Substitutions in a nanobody modelled against a Caudoviricetes coil-containing protein

The starting design was a 115-residue nanobody (VHH) that sat against a helical surface of its target, a coil-containing protein from an unclassified Caudoviricetes virus. All structures and changes in binding described here were computed, and none was measured experimentally.

Target sequence: MAETYKPTSAMASAARRAKKMRDSQPPSNQGMTATGLARMNQLINREPLSLSVVKRMYSFFSRHEVDKKSSSWKKGNSKGEQGWLGWGGDAGYSWSRAIVNRENRAKN

Starting nanobody, numbered sequentially along the chain: QVQLQESGGGLVQPGGSLRLSCAASGSISSIKLIGWYRQPPGKQREWVATIIFIDFTEYADSVKGRFAISRDNAKNTVYLQMNDLKPEDTAVYYCNAKRRGGASWGQGTQVTVSS

This is the structural model for those sequences.
């Protein structure tokens, strides 16, 4: 029986903001891949997620953390911000990191 | 604190292989996420691969199927096996370890793929 993890309401709020932000943009400035859009919808609905998905979220936040400091990111409505919020935002980063760290202790 | 040192870079012909090593001065067993990045000449640094624990790996599309990241906690080392190398893989390669209060970067190792 694989354990699942329910996204928090803060993560769902971030994902809803991403959807609103993305929907307000012309197609040329709409971010997120098909995977990112699917993740966003899962978070909006607070669907339970597998540990594998949580690890992918932690990986996503870790590699894109540097991009948050760019000037294009900070203009608002950027593809980068849409993606960050679509995966649950800062709440998603903290949540996924905590779960991954907890699961490592349980397996060791 | 963890200090990181990359090695294993060099000059190789297209289609060749290299294995990069990232040696840590402290224990990496407590570090959950380690990644490889590269900076091609005249371009911005880009993500290559991530390992979480010893069994979760993820790769950039441009290297998927050719590169493999792994770690050996007993040797305090992370590896990047690079196969079927292409001129586009030419870059300085960096390892990165996420830890409380920030990240540790190595100094980089040069990989040059040239006929």
């Amino acid at each position: 029986m694989a354990e699942t993890y329910k996204p928090t309401s803060a993560m769902a709020s971030a994902a809803r903001r991403a959807k609103k932000m993305r929907d307000s943009q012309p197609p040329s400035n709409q971010g997120m891949t098909a995977t990112g859009l699917a993740r966003m919808n899962q978070l909006i609905n607070r669907e339970p997620l597998s540990l594998s998905v949580v690890k992918r979220m932690y990986s996503f936040f870790s590699r894109h953390e540097v991009d948050k400091k760019s000037s294009s990111w900070k203009k608002g409505n950027s593809k980068g911000e849409q993606g960050w919020l679509g995966w649950g935002g800062d709440a998603g980063y903290s949540w996924s990191r905590a779960i991954v760290n907890r699961e490592n202790r349980a397996k060791n | 604190q963890v200090q990181l040192q990359e090695s294993g870079g060099g000059l190789v012909q297209p289609g060749g292989s290299l294995r990069l090593s990232c040696a840590a001065s402290g224990s990496i067993s407590s570090i959950k996420l380690i990644g490889w990045y590269r900076q091609p000449p005249g371009k911005q640094r880009e993500w290559v691969a991530t390992i979480i624990f010893i069994d979760f790996t993820e790769y950039a599309d441009s290297v998927k199927g050719r590169f493999a990241i792994s770690r050996d906690n007993a040797k305090n080392t992370v590896y990047l096996q690079m196969n079927d190398l292409k001129p586009e893989d030419t870059a300085v390669y960096y390892c990165n370890a996420k830890r409380r209060g920030g990240a540790s970067w190595g100094q980089g190792t040069q990989v040059t793929v040239s006929s």

In CDR1, binder K32 lay against target V100, N101 and N104, and binder L33 against target Y58 and S62. In CDR2, binder I52, F53 and F56 surrounded target K55, which also formed a salt bridge with binder D55. Binder E58 bonded to target S59 and R63, and framework W47 rested on that same arginine. From CDR3, binder K98 reached target S62 and E65.

1. The pair T50V and K98V was predicted to weaken binding, and the starting design was retained. Binder T50, in CDR2, had only grazed target S59, whereas binder K98 had formed a salt bridge with target E65 and a hydrogen bond to the backbone of S62. The mutant could not be placed reliably. A valine side chain can make neither bond, which may explain the loss, although the two substitutions were not separated.

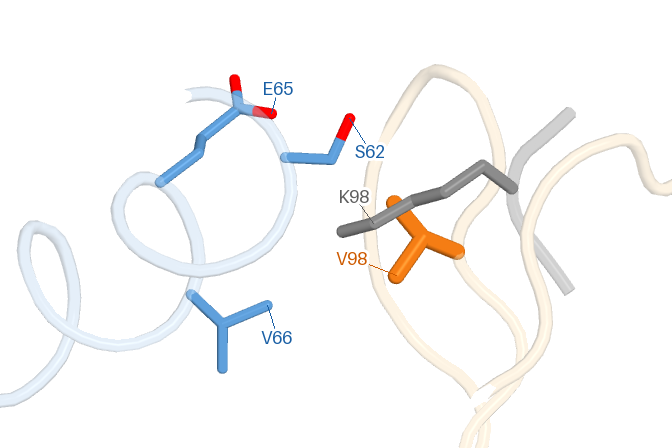
K98V near target S62, E65 and V66, with the old side chain gray, the new one orange and target residues blue, as in all close-ups. Each close-up shows one of several predicted models, with close polar atoms joined by dashes; the text counts only contacts that most of the models share.

2. D55N left predicted binding about the same and was not kept. The CDR2 aspartate's salt bridge with target K55 disappeared, and the neutral asparagine only brushed target A106 and N108. That charge pair therefore appeared to be dispensable.

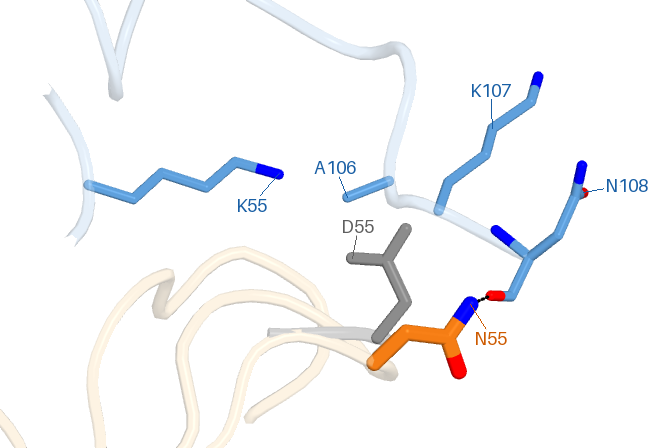
D55N with target K55, A106, K107 and N108.

3. Together, L33A and F56T were expected to hurt greatly, and both were discarded. Binder L33 had covered target Y58 and S62, and binder F56 had lain against target K55 and R56. No dependable pose emerged for the mutant. Both replacements were smaller, so lost nonpolar surface was a plausible cause, but neither could be blamed individually.

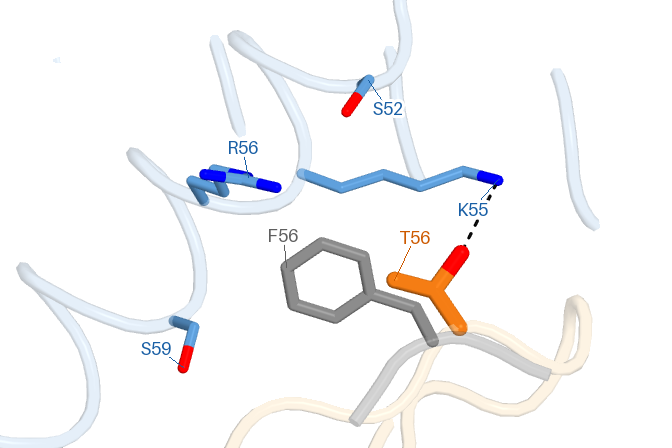
F56T with target S52, K55, R56 and S59.

4. The mutant carrying L33M and F53M was predicted to bind more weakly and was dropped. Besides altering the leucine beside target Y58, it removed the binder ring that had touched target K55, V100 and N104. Its placement was uncertain. Methionine is nonpolar but flexible, so greasiness alone may not suffice at one or both positions.

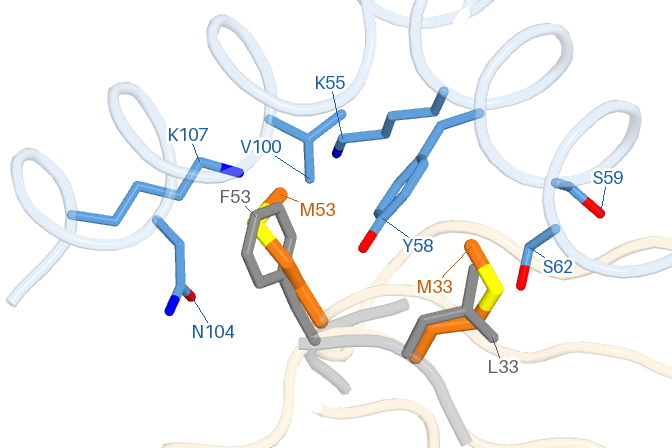
F53M and L33M with target K55, Y58, S62, V100 and N104.

5. I52F caused a large drop in predicted binding and was not adopted. Binder I52 had fitted against target K55 and Y58, and the phenylalanine mutant had no well-defined pose. Since this was the only substitution, the likely inference was that the site had too little room for an aromatic ring.

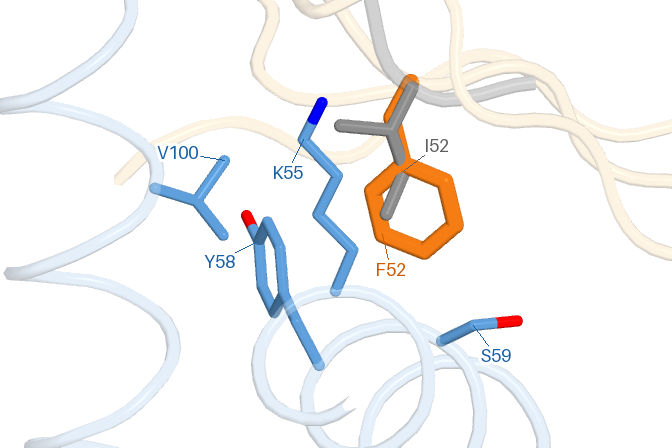
I52F, laid onto the earlier design's pose, with target K55, Y58, S59 and V100.

6. With I52W and E58N, binding was predicted to be far weaker, and the starting design remained the best so far. Tryptophan put a still larger ring at binder position 52, while asparagine removed the charge that had paired binder E58 with target R63. The complex could not be modelled with confidence. Crowding at position 52 could have been enough, leaving the cost of E58N unknown.

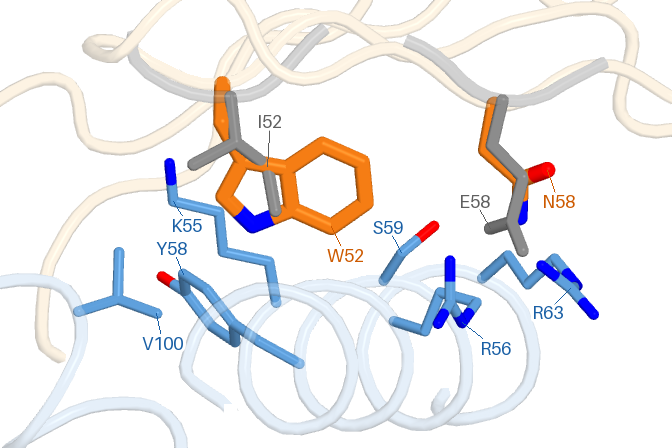
I52W and E58N, laid onto the earlier design's pose, with target K55, Y58, S59 and R63.

7. F56Y made no appreciable difference to predicted binding and was set aside. The tyrosine lay against target K55 and R56 as the phenylalanine had, suggesting that the ring served equally well with a hydroxyl attached. Elsewhere, binder F53 gained contact with target E103, and binder K98 lost its hydrogen bond to the target S62 backbone.

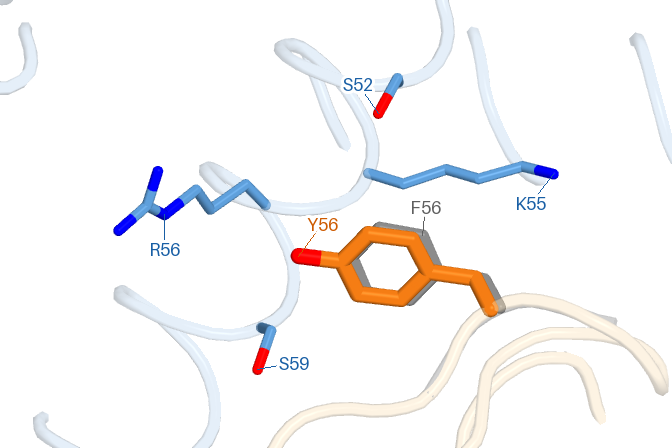
F56Y with target S52, K55, R56 and S59.

8. Combining L33A with F53W was expected to hurt severely, and neither was kept. Alanine shortened the binder's reach toward target Y58 and S62, while tryptophan added bulk beside target V100 and N104. No trustworthy pose was obtained. The recurrence of a large loss with L33A cast suspicion on it, although it was never tested alone.

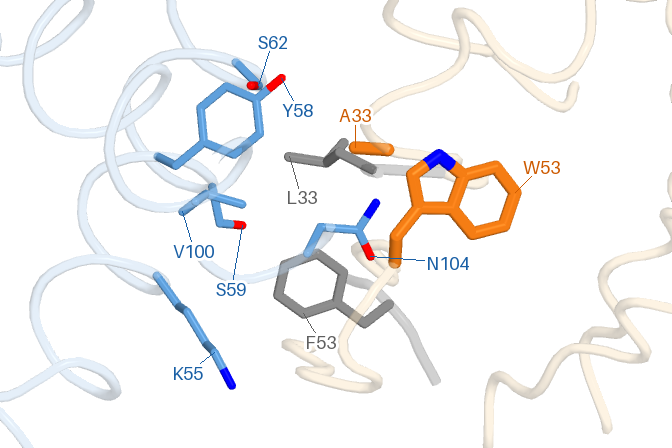
F53W and L33A with target K55, Y58, S62, V100 and N104.

9. The K32L mutant was predicted to bind far more tightly and became the best design so far. Like the lysine, the CDR1 leucine touched target N101 and N104, but it leaned on target Y58 instead of V100. A branched nonpolar side chain probably suited that ring better, and removing a positive charge near target R97 may also have helped. The gain came even though binder K98 lost its hydrogen bond to the target S62 backbone.

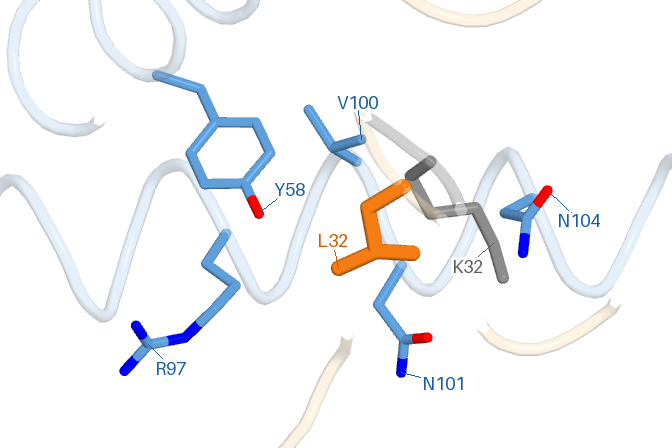
K32L with target Y58, R97, V100, N101 and N104.

10. L33Y, made on the K32L design, was predicted to bind more weakly and was not retained. The tyrosine still met target Y58 and S62, and binder I52 gained contact with target S59. These contacts did not explain the loss, though leucine's shape may simply have fitted better.

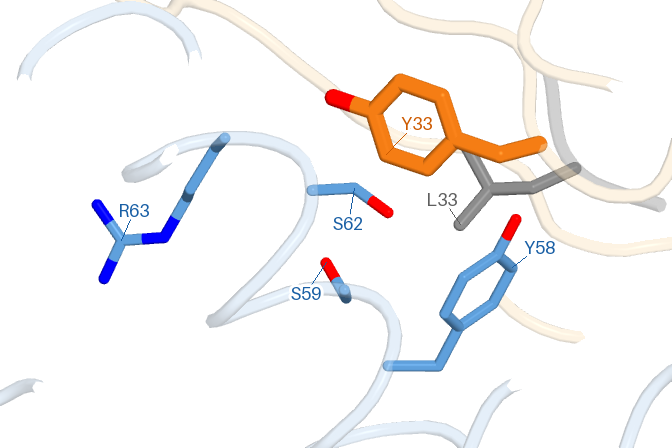
L33Y with target Y58, S59, S62 and R63.

11. L32Y was expected to hurt, so leucine stayed. The tyrosine kept contact with target N101 and N104 and added a hydrogen bond to N104, but it no longer touched target Y58. Nonpolar contact with that ring seemed to be worth more than the new polar bond.

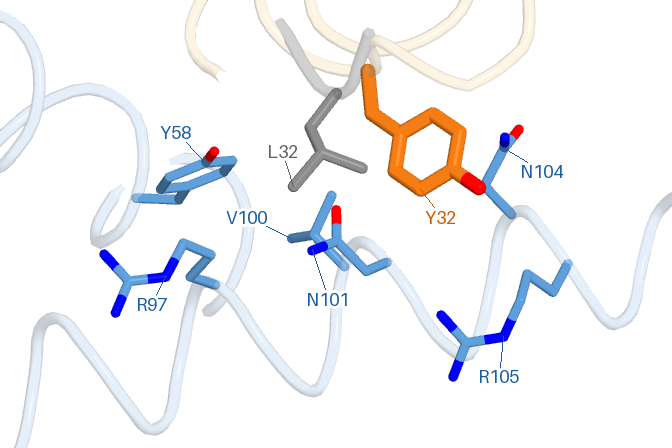
L32Y with target Y58, V100, N101 and N104.

12. The pair S30G and F53L was expected to help, and both were carried forward. In the K32L design, binder F53 had spanned target K55, V100, E103, N104 and K107; the leucine kept only V100, E103 and N104. Binder L32 and I52 now also reached target V100, and I52 touched S59, while binder T50 lost a hydrogen bond to S59. In CDR1, G30 skimmed target N104, where serine had made no lasting contact. The loops may have settled more closely around V100, but neither substitution could be credited alone.

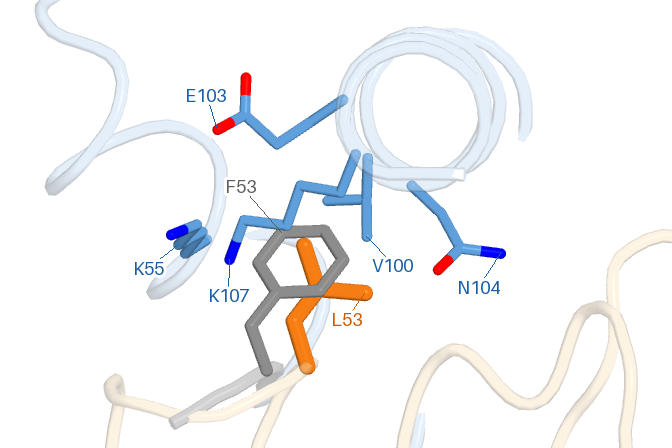
F53L with target K55, V100, E103, N104 and K107.

13. Predicted binding weakened with R99L, which was discarded. The CDR3 arginine had made only faint contact with target Y58 and R97, and the leucine made none that persisted. Binder S29 gained a backbone hydrogen bond to target N104. The contacts offered little explanation, and an indirect effect on the loop was possible.

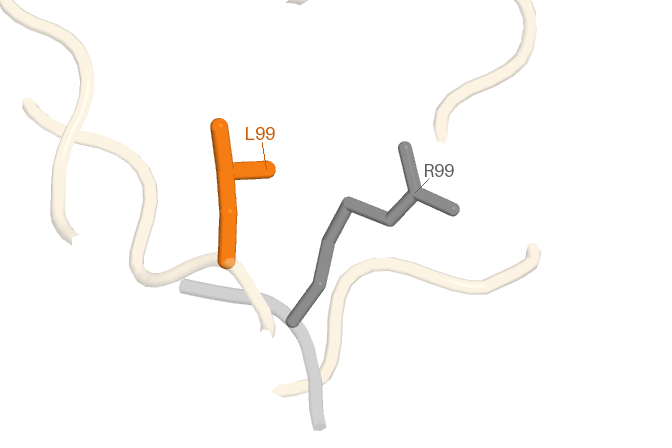
R99L, with no target residue close enough to be drawn.

14. A mutant with I52V, I54E and A103S was predicted to bind more tightly and replaced the best design so far. Binder V52 kept target K55 and V100 but gave up Y58 and S59, and binder S29 gained a backbone hydrogen bond to target N104. In CDR2, E54 only grazed target K107, as isoleucine had, while CDR3 position 103 stayed clear of the target. Relief of crowding at position 52, or a negative charge near a lysine-rich surface, might have contributed; the effects were not separated.

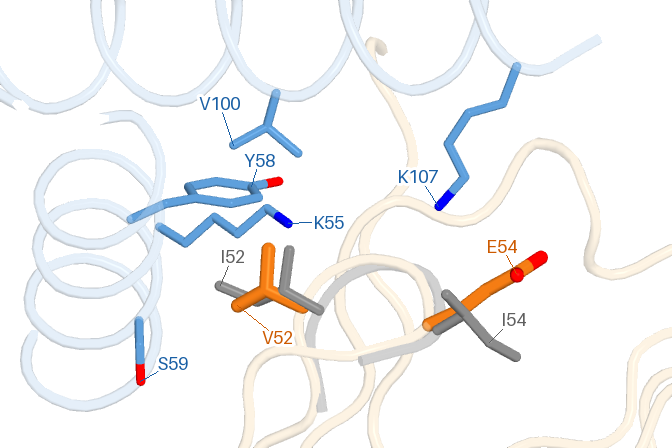
I52V and I54E with target K55, Y58, S59, V100 and K107.

15. L53Y with E58D was predicted to bind much more weakly, and both were dropped. Binder Y53 kept target N104 and reached K107 but left V100 and E103. The shorter binder D58 preserved the glutamate's salt bridges with target R56 and R63 but lost its hydrogen bond to S59. The bond from binder S29 to target N104 also disappeared. Either the withdrawal from V100 or the shortened acid could have been responsible.

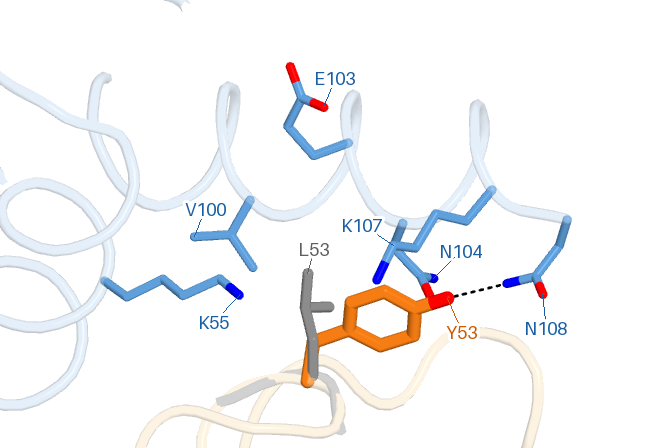
L53Y with target V100, E103, N104 and K107.

16. The CDR3 substitutions K98R, R100Y and G101T left predicted binding essentially unchanged and were not carried forward. Binder R98 kept the salt bridge with target E65 and added hydrogen bonds to target Y93 and the S62 backbone. Binder Y100 touched target R97 and A98 as well as N101, which the arginine had already reached. Binder position 101 remained out of contact. The extra contacts brought no net benefit, although opposing effects could have cancelled.

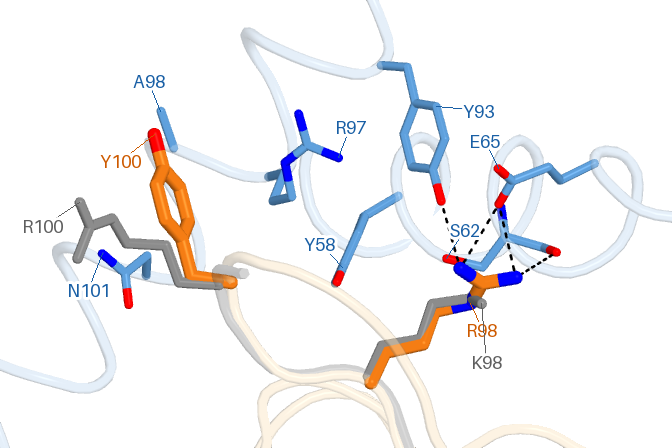
K98R and R100Y with target S62, E65, Y93, R97, A98 and N101.

17. L32G, E54D and D55F together were expected to hurt badly, and none was kept. Binder L32 had nestled among target Y58, V100, N101 and N104; glycine lost Y58 and barely reached the rest. Binder F55 found no stable partner in place of the salt bridge with target K55, and binder R100 left target N101. New contacts from the binder, including a salt bridge from D54 to target K107 and a backbone hydrogen bond from G30 to target N104, did not compensate. Given the earlier results at position 32, losing the leucine was the likeliest cause, though it was not isolated.

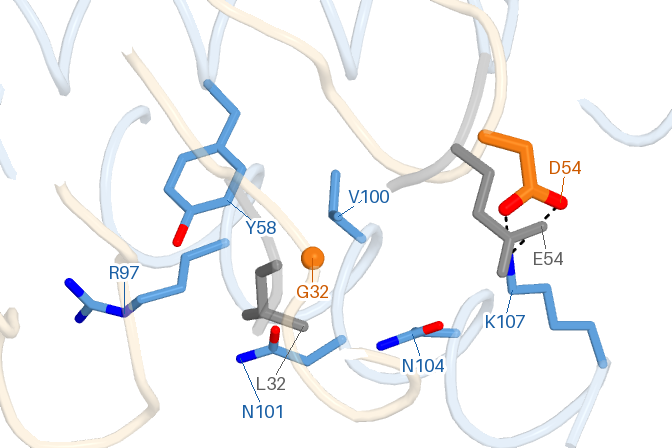
L32G and E54D with target Y58, V100, N101, N104 and K107.

18. G30P was predicted neither to help nor to hurt, and glycine was retained. Both residues made only glancing contact with target N104. Tolerance of a rigid proline suggested that glycine's flexibility was not essential at this CDR1 position.

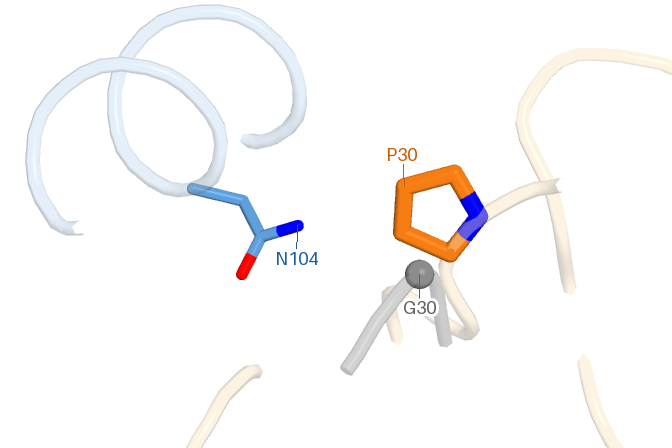
G30P with target N104.

The best design overall was mutant 14, which carried S30G, K32L, I52V, F53L, I54E and A103S. It had a confidently modelled interface and was predicted to bind far more tightly than the starting design.

Final nanobody: QVQLQESGGGLVQPGGSLRLSCAASGSISGILLIGWYRQPPGKQREWVATIVLEDFTEYADSVKGRFAISRDNAKNTVYLQMNDLKPEDTAVYYCNAKRRGGSSWGQGTQVTVSS

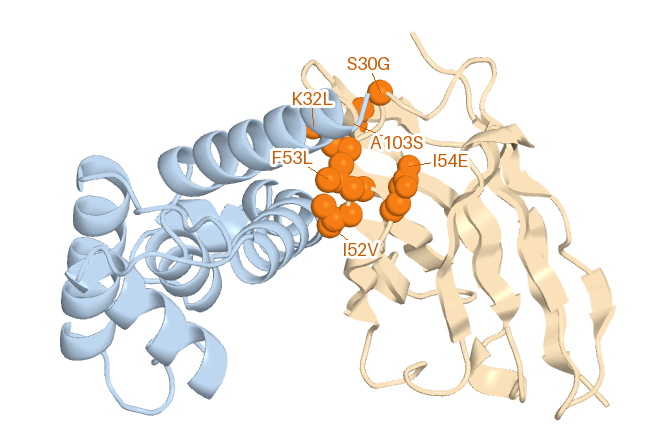
The final complex, with the target pale blue, the binder pale orange and the side chains that differ from the start shown as orange spheres.

The predictions favored medium-sized aliphatic side chains against the target patch formed by Y58, V100 and N104. The clearest preference was for leucine at binder position 32, where it reached Y58 and outperformed lysine and tyrosine. Leucine was also favored at binder position 33, against target Y58 and S62. Valine at binder position 52 and leucine at 53 completed the cover over target V100, although each arrived with other substitutions.

Around that patch, the favored design had an aromatic ring at binder position 56, where phenylalanine or tyrosine served against target K55 and R56. It kept binder E58 paired with target R56, R63 and S59, framework Y37 and W47 against target R63, and a long positive side chain at binder position 98 facing target E65. Support for those charge pairs came only from combined substitutions, whereas the bridge from binder D55 appeared optional.

The predictions argued against rings at binder positions 32, 33 and especially 52, and against leucine in place of binder R99. Less directly, they disfavored cutting positions 32 or 33 back to glycine or alanine, and placing tyrosine or tryptophan at 53. Added hydrogen bonds and salt bridges did not reliably improve predicted binding, and a close nonpolar fit around target Y58 and V100 appeared to matter more.